The target was a mycoredoxin from an unclassified member of the Caldilineaceae, and the binder was a nanobody of 122 residues. All structures and binding outcomes here were computed, and none was checked by experiment.

Target sequence: MSDQKDSQVVVYSTTWCPDCIMAKKVLDSMKVDYTDINIEQDPDAVETVLSINNGSRSVPTIVFADGSTLTEPSVVVLRNRIEELSLAG

Starting nanobody: QVQLQESGGGLVQAGGSLRLSCAVSGSFSRIILMGWYRQAPGKQREFVASILLDGTTLYRDSVKGRFTISRDNAKNTVYLQMNSLKPEDTAVYYCNADVNYDDNYYYSGNYWGQGTQVTVSS

A model of the two together, with the target as the first chain:
């Protein structure tokens, strides 16, 4: 099984970020495949976050396979998007 | 105005390969996200692959390991290398891009290409 376990979800986060921890717990509980990208020492990742968020360095920023994004979503909003896109494992 | 132009589609035998290109032209500062979508007759348009500004990639499960997305930021072009093609990959492939218009990240837009036909014969 050497398939590329590229996720259908990308999470941009930092180390000490309670909202990021909560978002990842929701993703884990729903068995969603995701890639976590810590932006703290990654200038290209910071640029992506700024570009998505109109100049704001907001985390978590979550990118879905359909190109849509959520920034600092509530648990309800995040769960609903995961279900809408049929991403739960 | 921003324009996306796909190329590289065509007819290929099952097991074969094609490389799609999508060139982005017009007035913009940067490309945030580029992706490929496809639509077969009678079906809804579906996501295939995308690549973010930082090079992070996302793939539909059914193409993972067979398709590779890449981007050349200097040429404002995204590529989709499609290997091990199957008849079920037959579709019109559309390029989509999110761009910032300005260096300050304040203004963005989303654009679609016209599509390029990919036909995989059995």
């Amino acid at each position: 099984m050497s398939d590329q376990k590229d996720s259908q979800v990308v999470v941009y986060s930092t180390t000490w970020c309670p909202d990021c921890i909560m978002a990842k717990k929701v993703l884990d509980s729903m068995k969603v495949d995701y890639t976590d990208i810590n932006i703290e020492q990654d200038p290209d990742a910071v640029e992506t976050v700024l570009s998505i968020n109109n100049g704001s360095r907001s985390v978590p920023t979550i990118v879905f396979a359909d190109g849509s994004t959520l920034t600092e979503p509530s648990v309800v909003v995040l769960r609903n998007r995961i279900e809408e896109l049929s991403l739960a494992g | 105005q921003v324009q996306l132009q796909e190329s590289g589609g065509g007819l290929v035998q099952a097991g074969g390969s094609l490389r799609l290109s999508c060139a982005v032209s017009g007035s913009f500062s940067r490309i945030i996200l580029m992706g490929w979508y496809r639509q077969a007759p009678g079906k809804q348009r579906e996501f295939v692959a995308s690549i973010l500004l930082d090079g992070t990639t996302l793939y539909r499960d059914s193409v993972k390991g067979r398709f590779t997305i890449s981007r050349d930021n200097a040429k404002n072009t995204v590529y989709l290398q499609m290997n091990s093609l199957k008849p079920e990959d037959t579709a019109v492939y559309y390029c989509n891009a999110d761009v910032n218009y300005d260096d300050n990240y304040y203004y963005s837009g989303n654009y679609w290409g016209q599509g390029t036909q990919v036909t995989v014969s059995s």

Residues are numbered sequentially along each chain, without an antibody numbering scheme. The site on the target spanned a helix running through D44, E47, T48, S51 and I52, a strand surface that included V10, Y12 and V63, and neighboring loops around D6, N54 and D66. The nanobody met the helix with CDR1 and CDR3, laid CDR2 across helix and strands, and reached the loops partly through its framework. Each candidate was compared with the parent sequence, meaning the best design up to that point.

## Candidate 1

With I32Y, the binder was predicted to grip the target far better. In CDR1, the isoleucine had rested against target S51, whereas the tyrosine reached both S51 and I52. The larger ring probably covered more of the helix, outweighing a lost hydrogen bond from binder K64 to the backbone of target D6. This became the parent sequence.

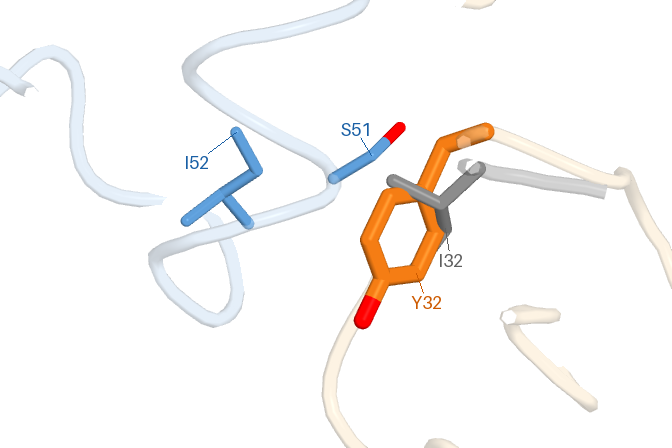
I32Y beside target S51 and I52, with the old side chain in gray, the new one in orange and target residues in blue. Only one of the repeated predictions is pictured each time, with dashes for its possible hydrogen bonds; the discussion ignores those that don't recur across predictions.

## Candidate 2

After R30V, the predicted affinity was far lower. The CDR1 arginine had formed a salt bridge with target E47, which a short, uncharged valine cannot do. No reliable bound arrangement emerged, suggesting that this charge pair helped position the binder. R30 stayed.

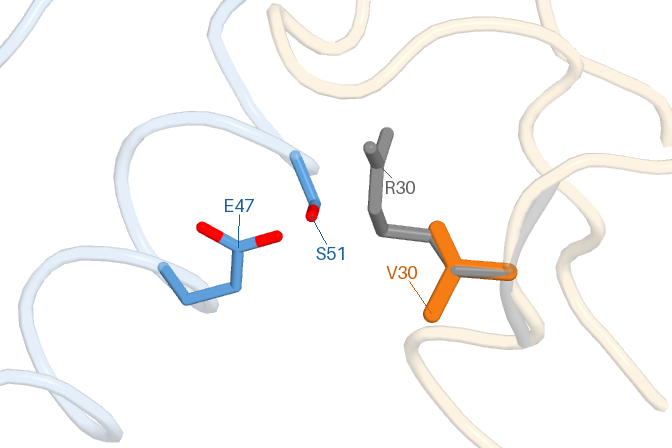
R30V overlaid on the parent's pose, near target E47 and S51.

## Candidate 3

Relative to the parent sequence, Y106P greatly weakened the modelled association. This CDR3 tyrosine had only grazed target N54, so its contacts hardly explain why the variant had no dependable pose. Proline restricts the backbone and may have distorted the loop carrying the neighboring Y105. The edit was dropped.

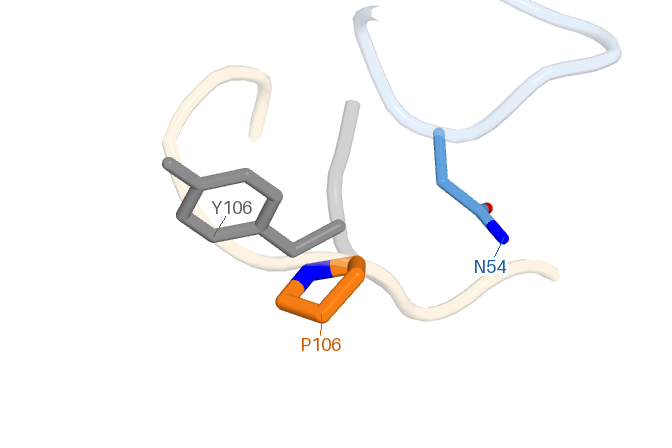
Y106P overlaid on the parent's pose, near target N54.

## Candidate 4

Together, Y32Q, D54G, L58M and N100V were highly unfavorable for predicted binding. All replaced interface residues. Binder Y32 had covered the helix, D54 had hydrogen bonded to target Y12 and T48, L58 had lain on the strands, and N100 had hydrogen bonded to target S51. The variant could not be placed with confidence and was discarded, with no single edit identifiable as the cause.

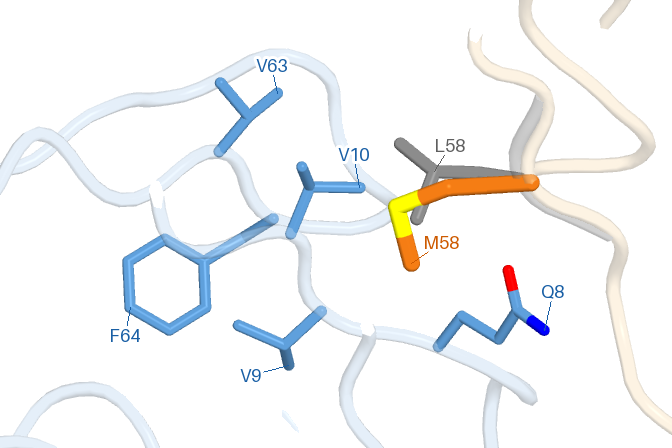
L58M overlaid on the parent's pose, among target Q8, V9, V10, V63 and F64.

## Candidate 5

With T57A, the binder was expected to hold the target about as well as before. The CDR2 threonine had no lasting partner. Alanine touched target Q4, and binder L58 picked up target F64, but these additions apparently counted for little. The parent sequence was kept.

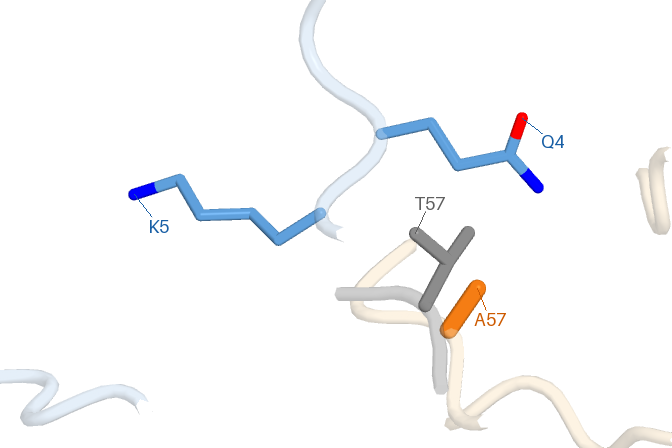
T57A beside target Q4 and K5.

## Candidate 6

After I31A, Y32I, L58Q and Y101D, the computed affinity was much lower, and no convincing complex formed. Binder I31 and Y101 had made no regular contact. However, Y32I undid the earlier gain, and L58Q put a polar amide where leucine had met target V9, V10 and V63. Either could have contributed, and none of the edits was retained.

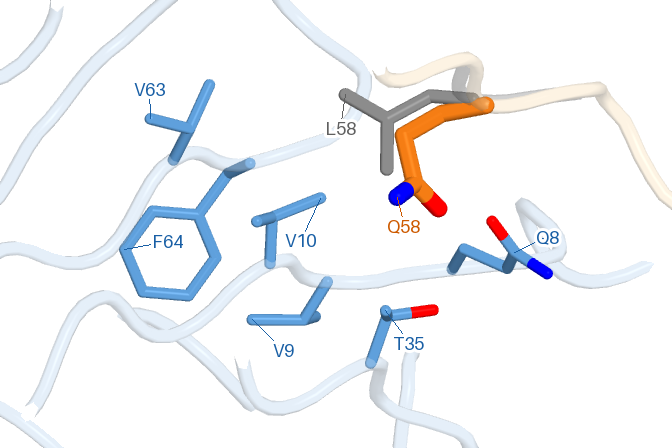
L58Q overlaid on the parent's pose, near target V9, V10, V63 and F64.

## Candidate 7

Against the parent sequence, Y32Q, Y59K, N100F and Y105K sharply weakened the predicted association. Binder Y105 had hydrogen bonded to target E47 and spread over L50, S51, N54 and G55, while Y59 had paired backbones with target S7. Replacing Y32, N100 and Y105 at once remade much of the surface facing the helix, which may explain the uncertain pose. The set was rejected without revealing any edit's individual effect.

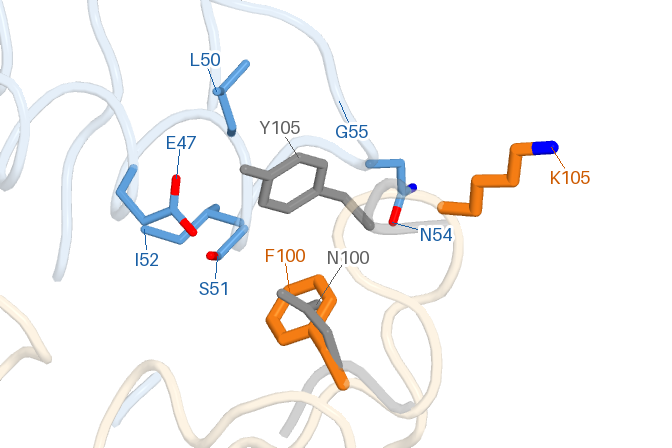
Y105K and N100F overlaid on the parent's pose, along target E47, L50, S51 and N54.

## Candidate 8

T57L was roughly neutral for predicted binding. Where threonine had made no steady contact, leucine leaned on target D6 and formed backbone hydrogen bonds with K5 and D6. As with alanine, extra contact with the target's possibly flexible N-terminal segment brought no clear benefit, and the parent sequence stood.

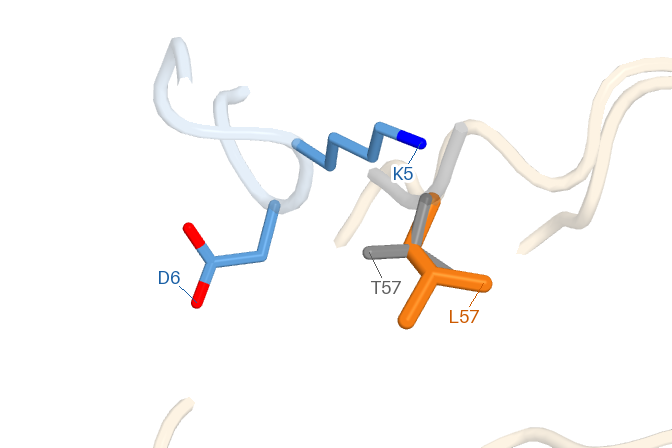
T57L beside target K5 and D6.

## Candidate 9

With N100Y, the modelled grip was far worse. The CDR3 asparagine had nestled against target S51, hydrogen bonding to both its side chain and its backbone. A bulky ring probably could not reproduce that close polar fit, and the binder found no credible placement. N100 remained.

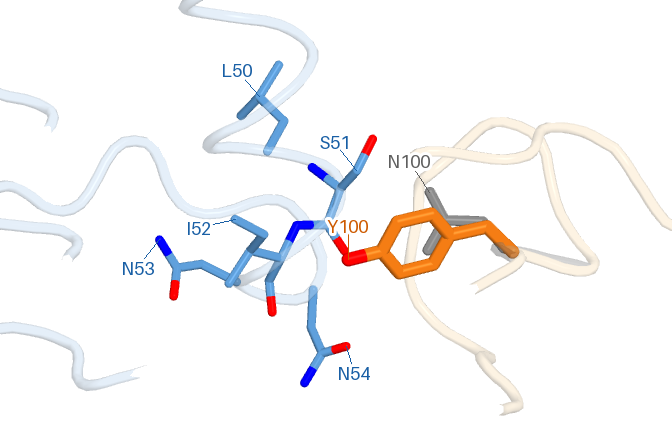
N100Y overlaid on the parent's pose, near target L50, S51, I52 and N54.

## Candidate 10

After N100K, the expected affinity was far lower, again without a trustworthy pose. Lysine can donate hydrogen bonds, but it is long, charged and unable to accept them. Taken with the tyrosine result, this suggested that target S51 suited a compact, neutral amide, so the asparagine was kept.

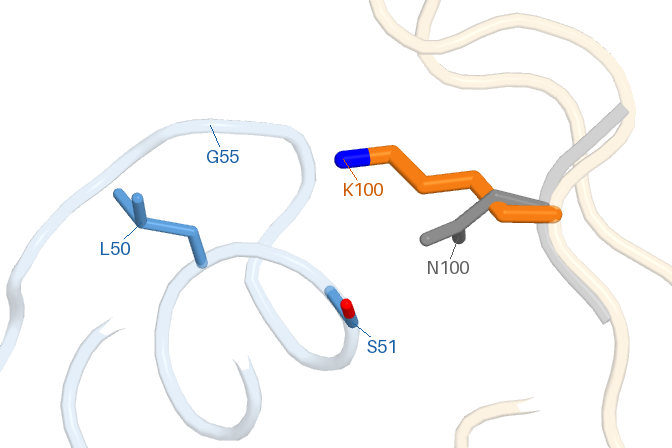
N100K overlaid on the parent's pose, near target L50, S51 and G55.

## Candidate 11

Compared with the parent sequence, Y59T greatly weakened the computed association and left the pose unresolved. The CDR2 tyrosine had bonded to target S7 through its backbone, which threonine could also do in principle. The contacts therefore do not explain the loss, though a short, branched side chain may have supported this stretch differently. The edit was set aside.

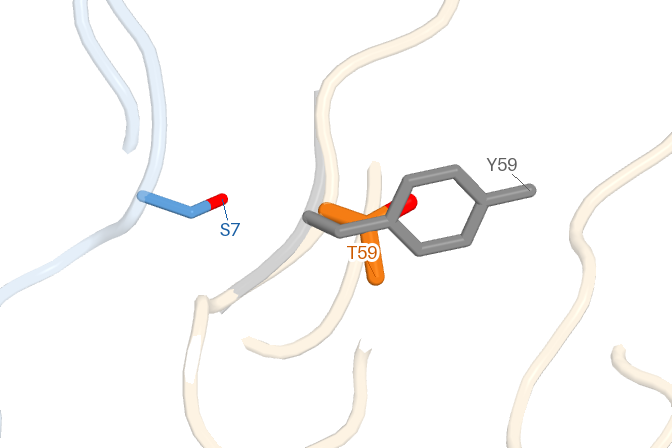
Y59T overlaid on the parent's pose, near target S7.

## Candidate 12

The combination of Y32I, L33I, T57P and Y101D was strongly unfavorable for modelled binding. It removed the ring that reached target I52, reshaped the leucine touching target G67, and put proline and aspartate at positions with no steady partner. With no secure pose to inspect, these effects could not be separated, and the parent sequence was unchanged.

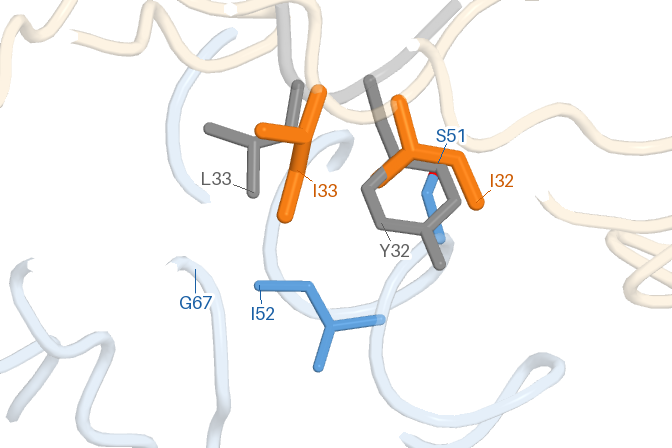
Y32I and L33I with target S51, I52 and G67.

## Candidate 13

With I31V, Y32I, T57P and Y106E, the binder was predicted to hold on far less well. Binder position 31 still had no partner, P57 only brushed target S7 and V10, and E106 skimmed target N54 as tyrosine had. The clearest loss was that I32 touched S51 but missed I52. That agreed with the first candidate, although the other edits may have contributed. None was adopted.

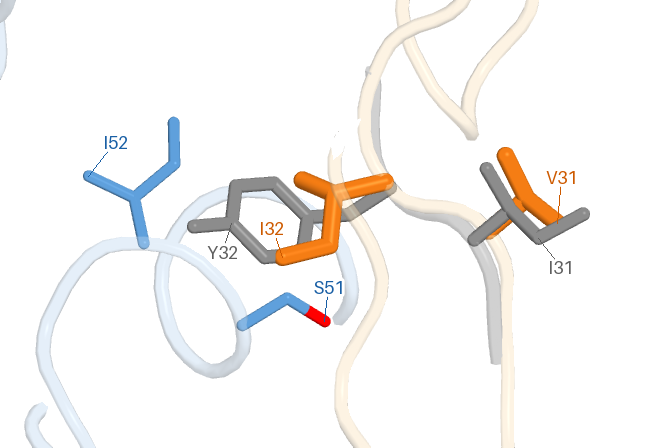
Y32I and I31V near target S51 and I52.

## Candidate 14

After G55R, T57A, Y59K and Y106L, the predicted affinity was higher. Binder K59 kept the backbone bond to target S7 and added packing and a salt bridge with D6. Binder R55 found no steady partner, A57 and L106 made only glancing contacts, and L58 gained target F64.

The new charge pair was a plausible explanation, especially as T57A alone had been neutral, but Y59K was never tested by itself. All these edits entered the new parent sequence.

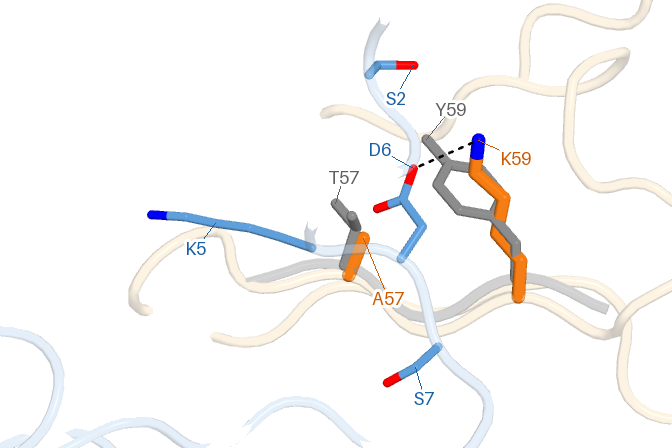
Y59K and T57A beside target S2, K5, D6 and S7.

## Candidate 15

Relative to this parent sequence, L58F greatly weakened the modelled association. Phenylalanine still lay on target Q8, V9, V10 and V63, but traded F64 for A65. Meanwhile, binder Y37 lost its hydrogen bond to the backbone of target D66, and K59 lost its packing on D6 and its backbone bond to S7. The ring seemed too large to fit without displacing its neighbors, so leucine stayed.

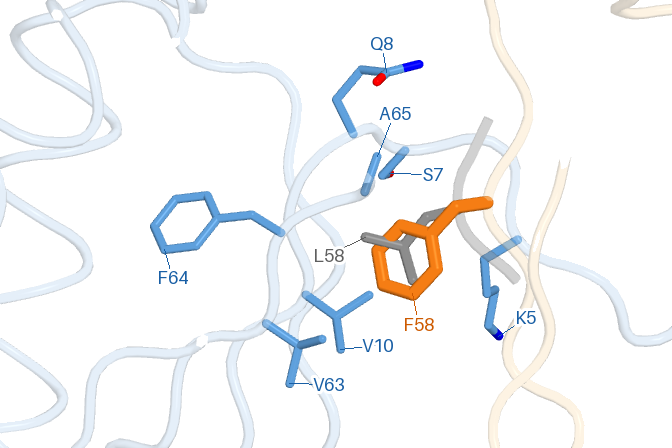
L58F among target Q8, V10, V63, F64 and A65.

## Candidate 16

R30H was highly unfavorable for predicted binding. Histidine hydrogen bonded to target S51 but gave up the salt bridge with E47. Binder T56 also lost target I37, and N100 lost its bond to the S51 backbone. Like valine, the shorter and mostly neutral histidine apparently could not replace arginine's reach and charge, and it was not kept.

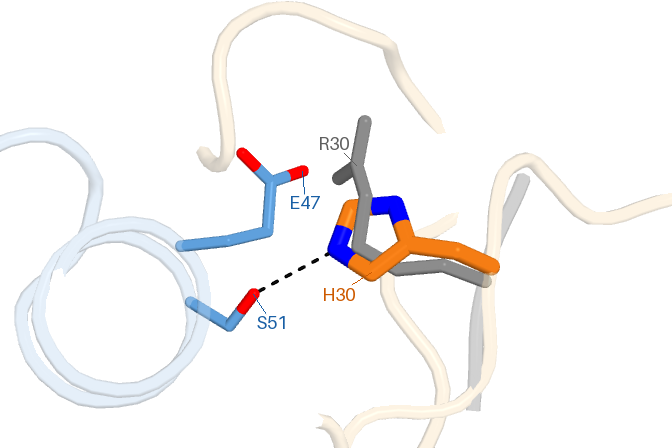
R30H beside target E47 and S51.

## Candidate 17

With A57L, K59H, Y105Q and L106F, the expected grip was much worse. There were new contacts, including binder L57 with target Q4 and K5, and F106 with target G55. However, H59 replaced the D6 salt bridge with a hydrogen bond and lost the S7 backbone pairing. Q105 hydrogen bonded to target E47, S51 and G55 but no longer touched N54. The lost charge and ring may both have mattered, and the set was discarded.

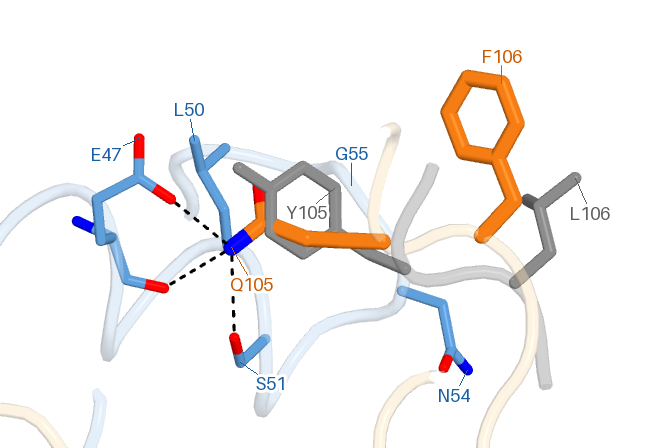
Y105Q and L106F along target E47, L50, S51, N54 and G55.

## Candidate 18

After L33N, the computed affinity was higher. The CDR1 leucine had pressed against target G67, whereas asparagine scarcely reached it. Elsewhere, binder D61 gained packing and a backbone hydrogen bond with target Q8. The local contacts do not explain the improvement, though a polar residue beside G67 may have let the framework settle more closely. The edit was carried forward.

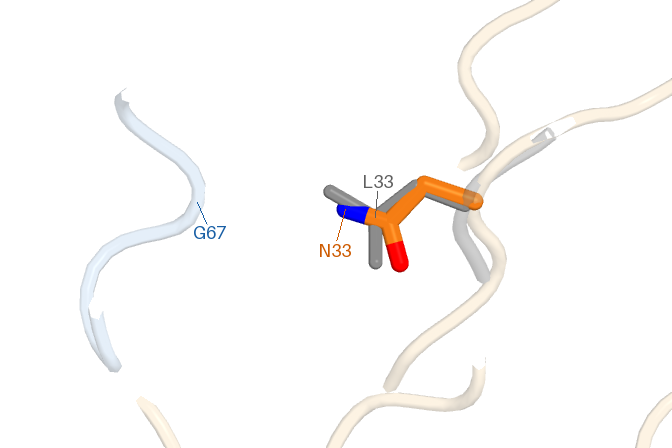
L33N beside target G67.

## What the target asked of a binder

Candidate 18 was the best design overall, carrying I32Y, L33N, G55R, T57A, Y59K and Y106L. Its interface was modelled with confidence, and it was predicted to bind far better than the starting nanobody.

Final nanobody: QVQLQESGGGLVQAGGSLRLSCAVSGSFSRIYNMGWYRQAPGKQREFVASILLDRTALKRDSVKGRFTISRDNAKNTVYLQMNSLKPEDTAVYYCNADVNYDDNYLYSGNYWGQGTQVTVSS

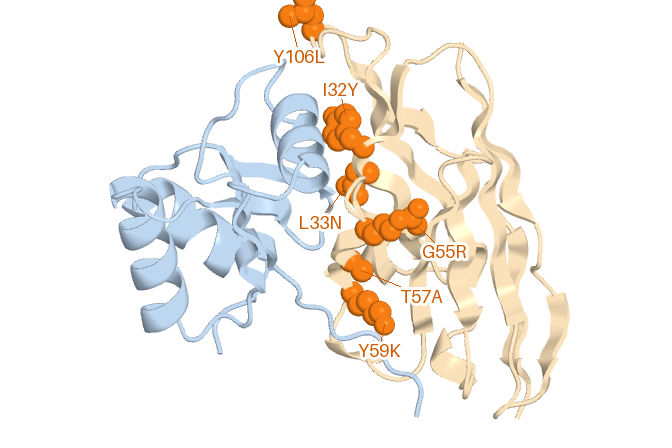
The final complex, with the target in pale blue, the binder in pale orange and side chains that differ from the start as orange spheres.

Along the target's helix, the predictions favored arginine at binder position 30 to pair with E47, tyrosine at 32 to cover S51 and I52, and a compact asparagine at 100 to hydrogen bond with S51. Binder Y105 and D54 also made extensive contacts in the final design, although neither was edited alone.

On the strands, the predictions favored leucine over phenylalanine at binder position 58. Near the loops, they preferred asparagine to leucine at 33 and, less certainly, supported lysine at 59 facing target D6. Position 57 tolerated alanine or leucine.

The predictions argued against removing the charge at binder position 30, enlarging 58 or 100, and placing threonine at 59 or proline at 106. They favored side chains whose size and charge suited their target partners, and extra contacts alone were often not enough.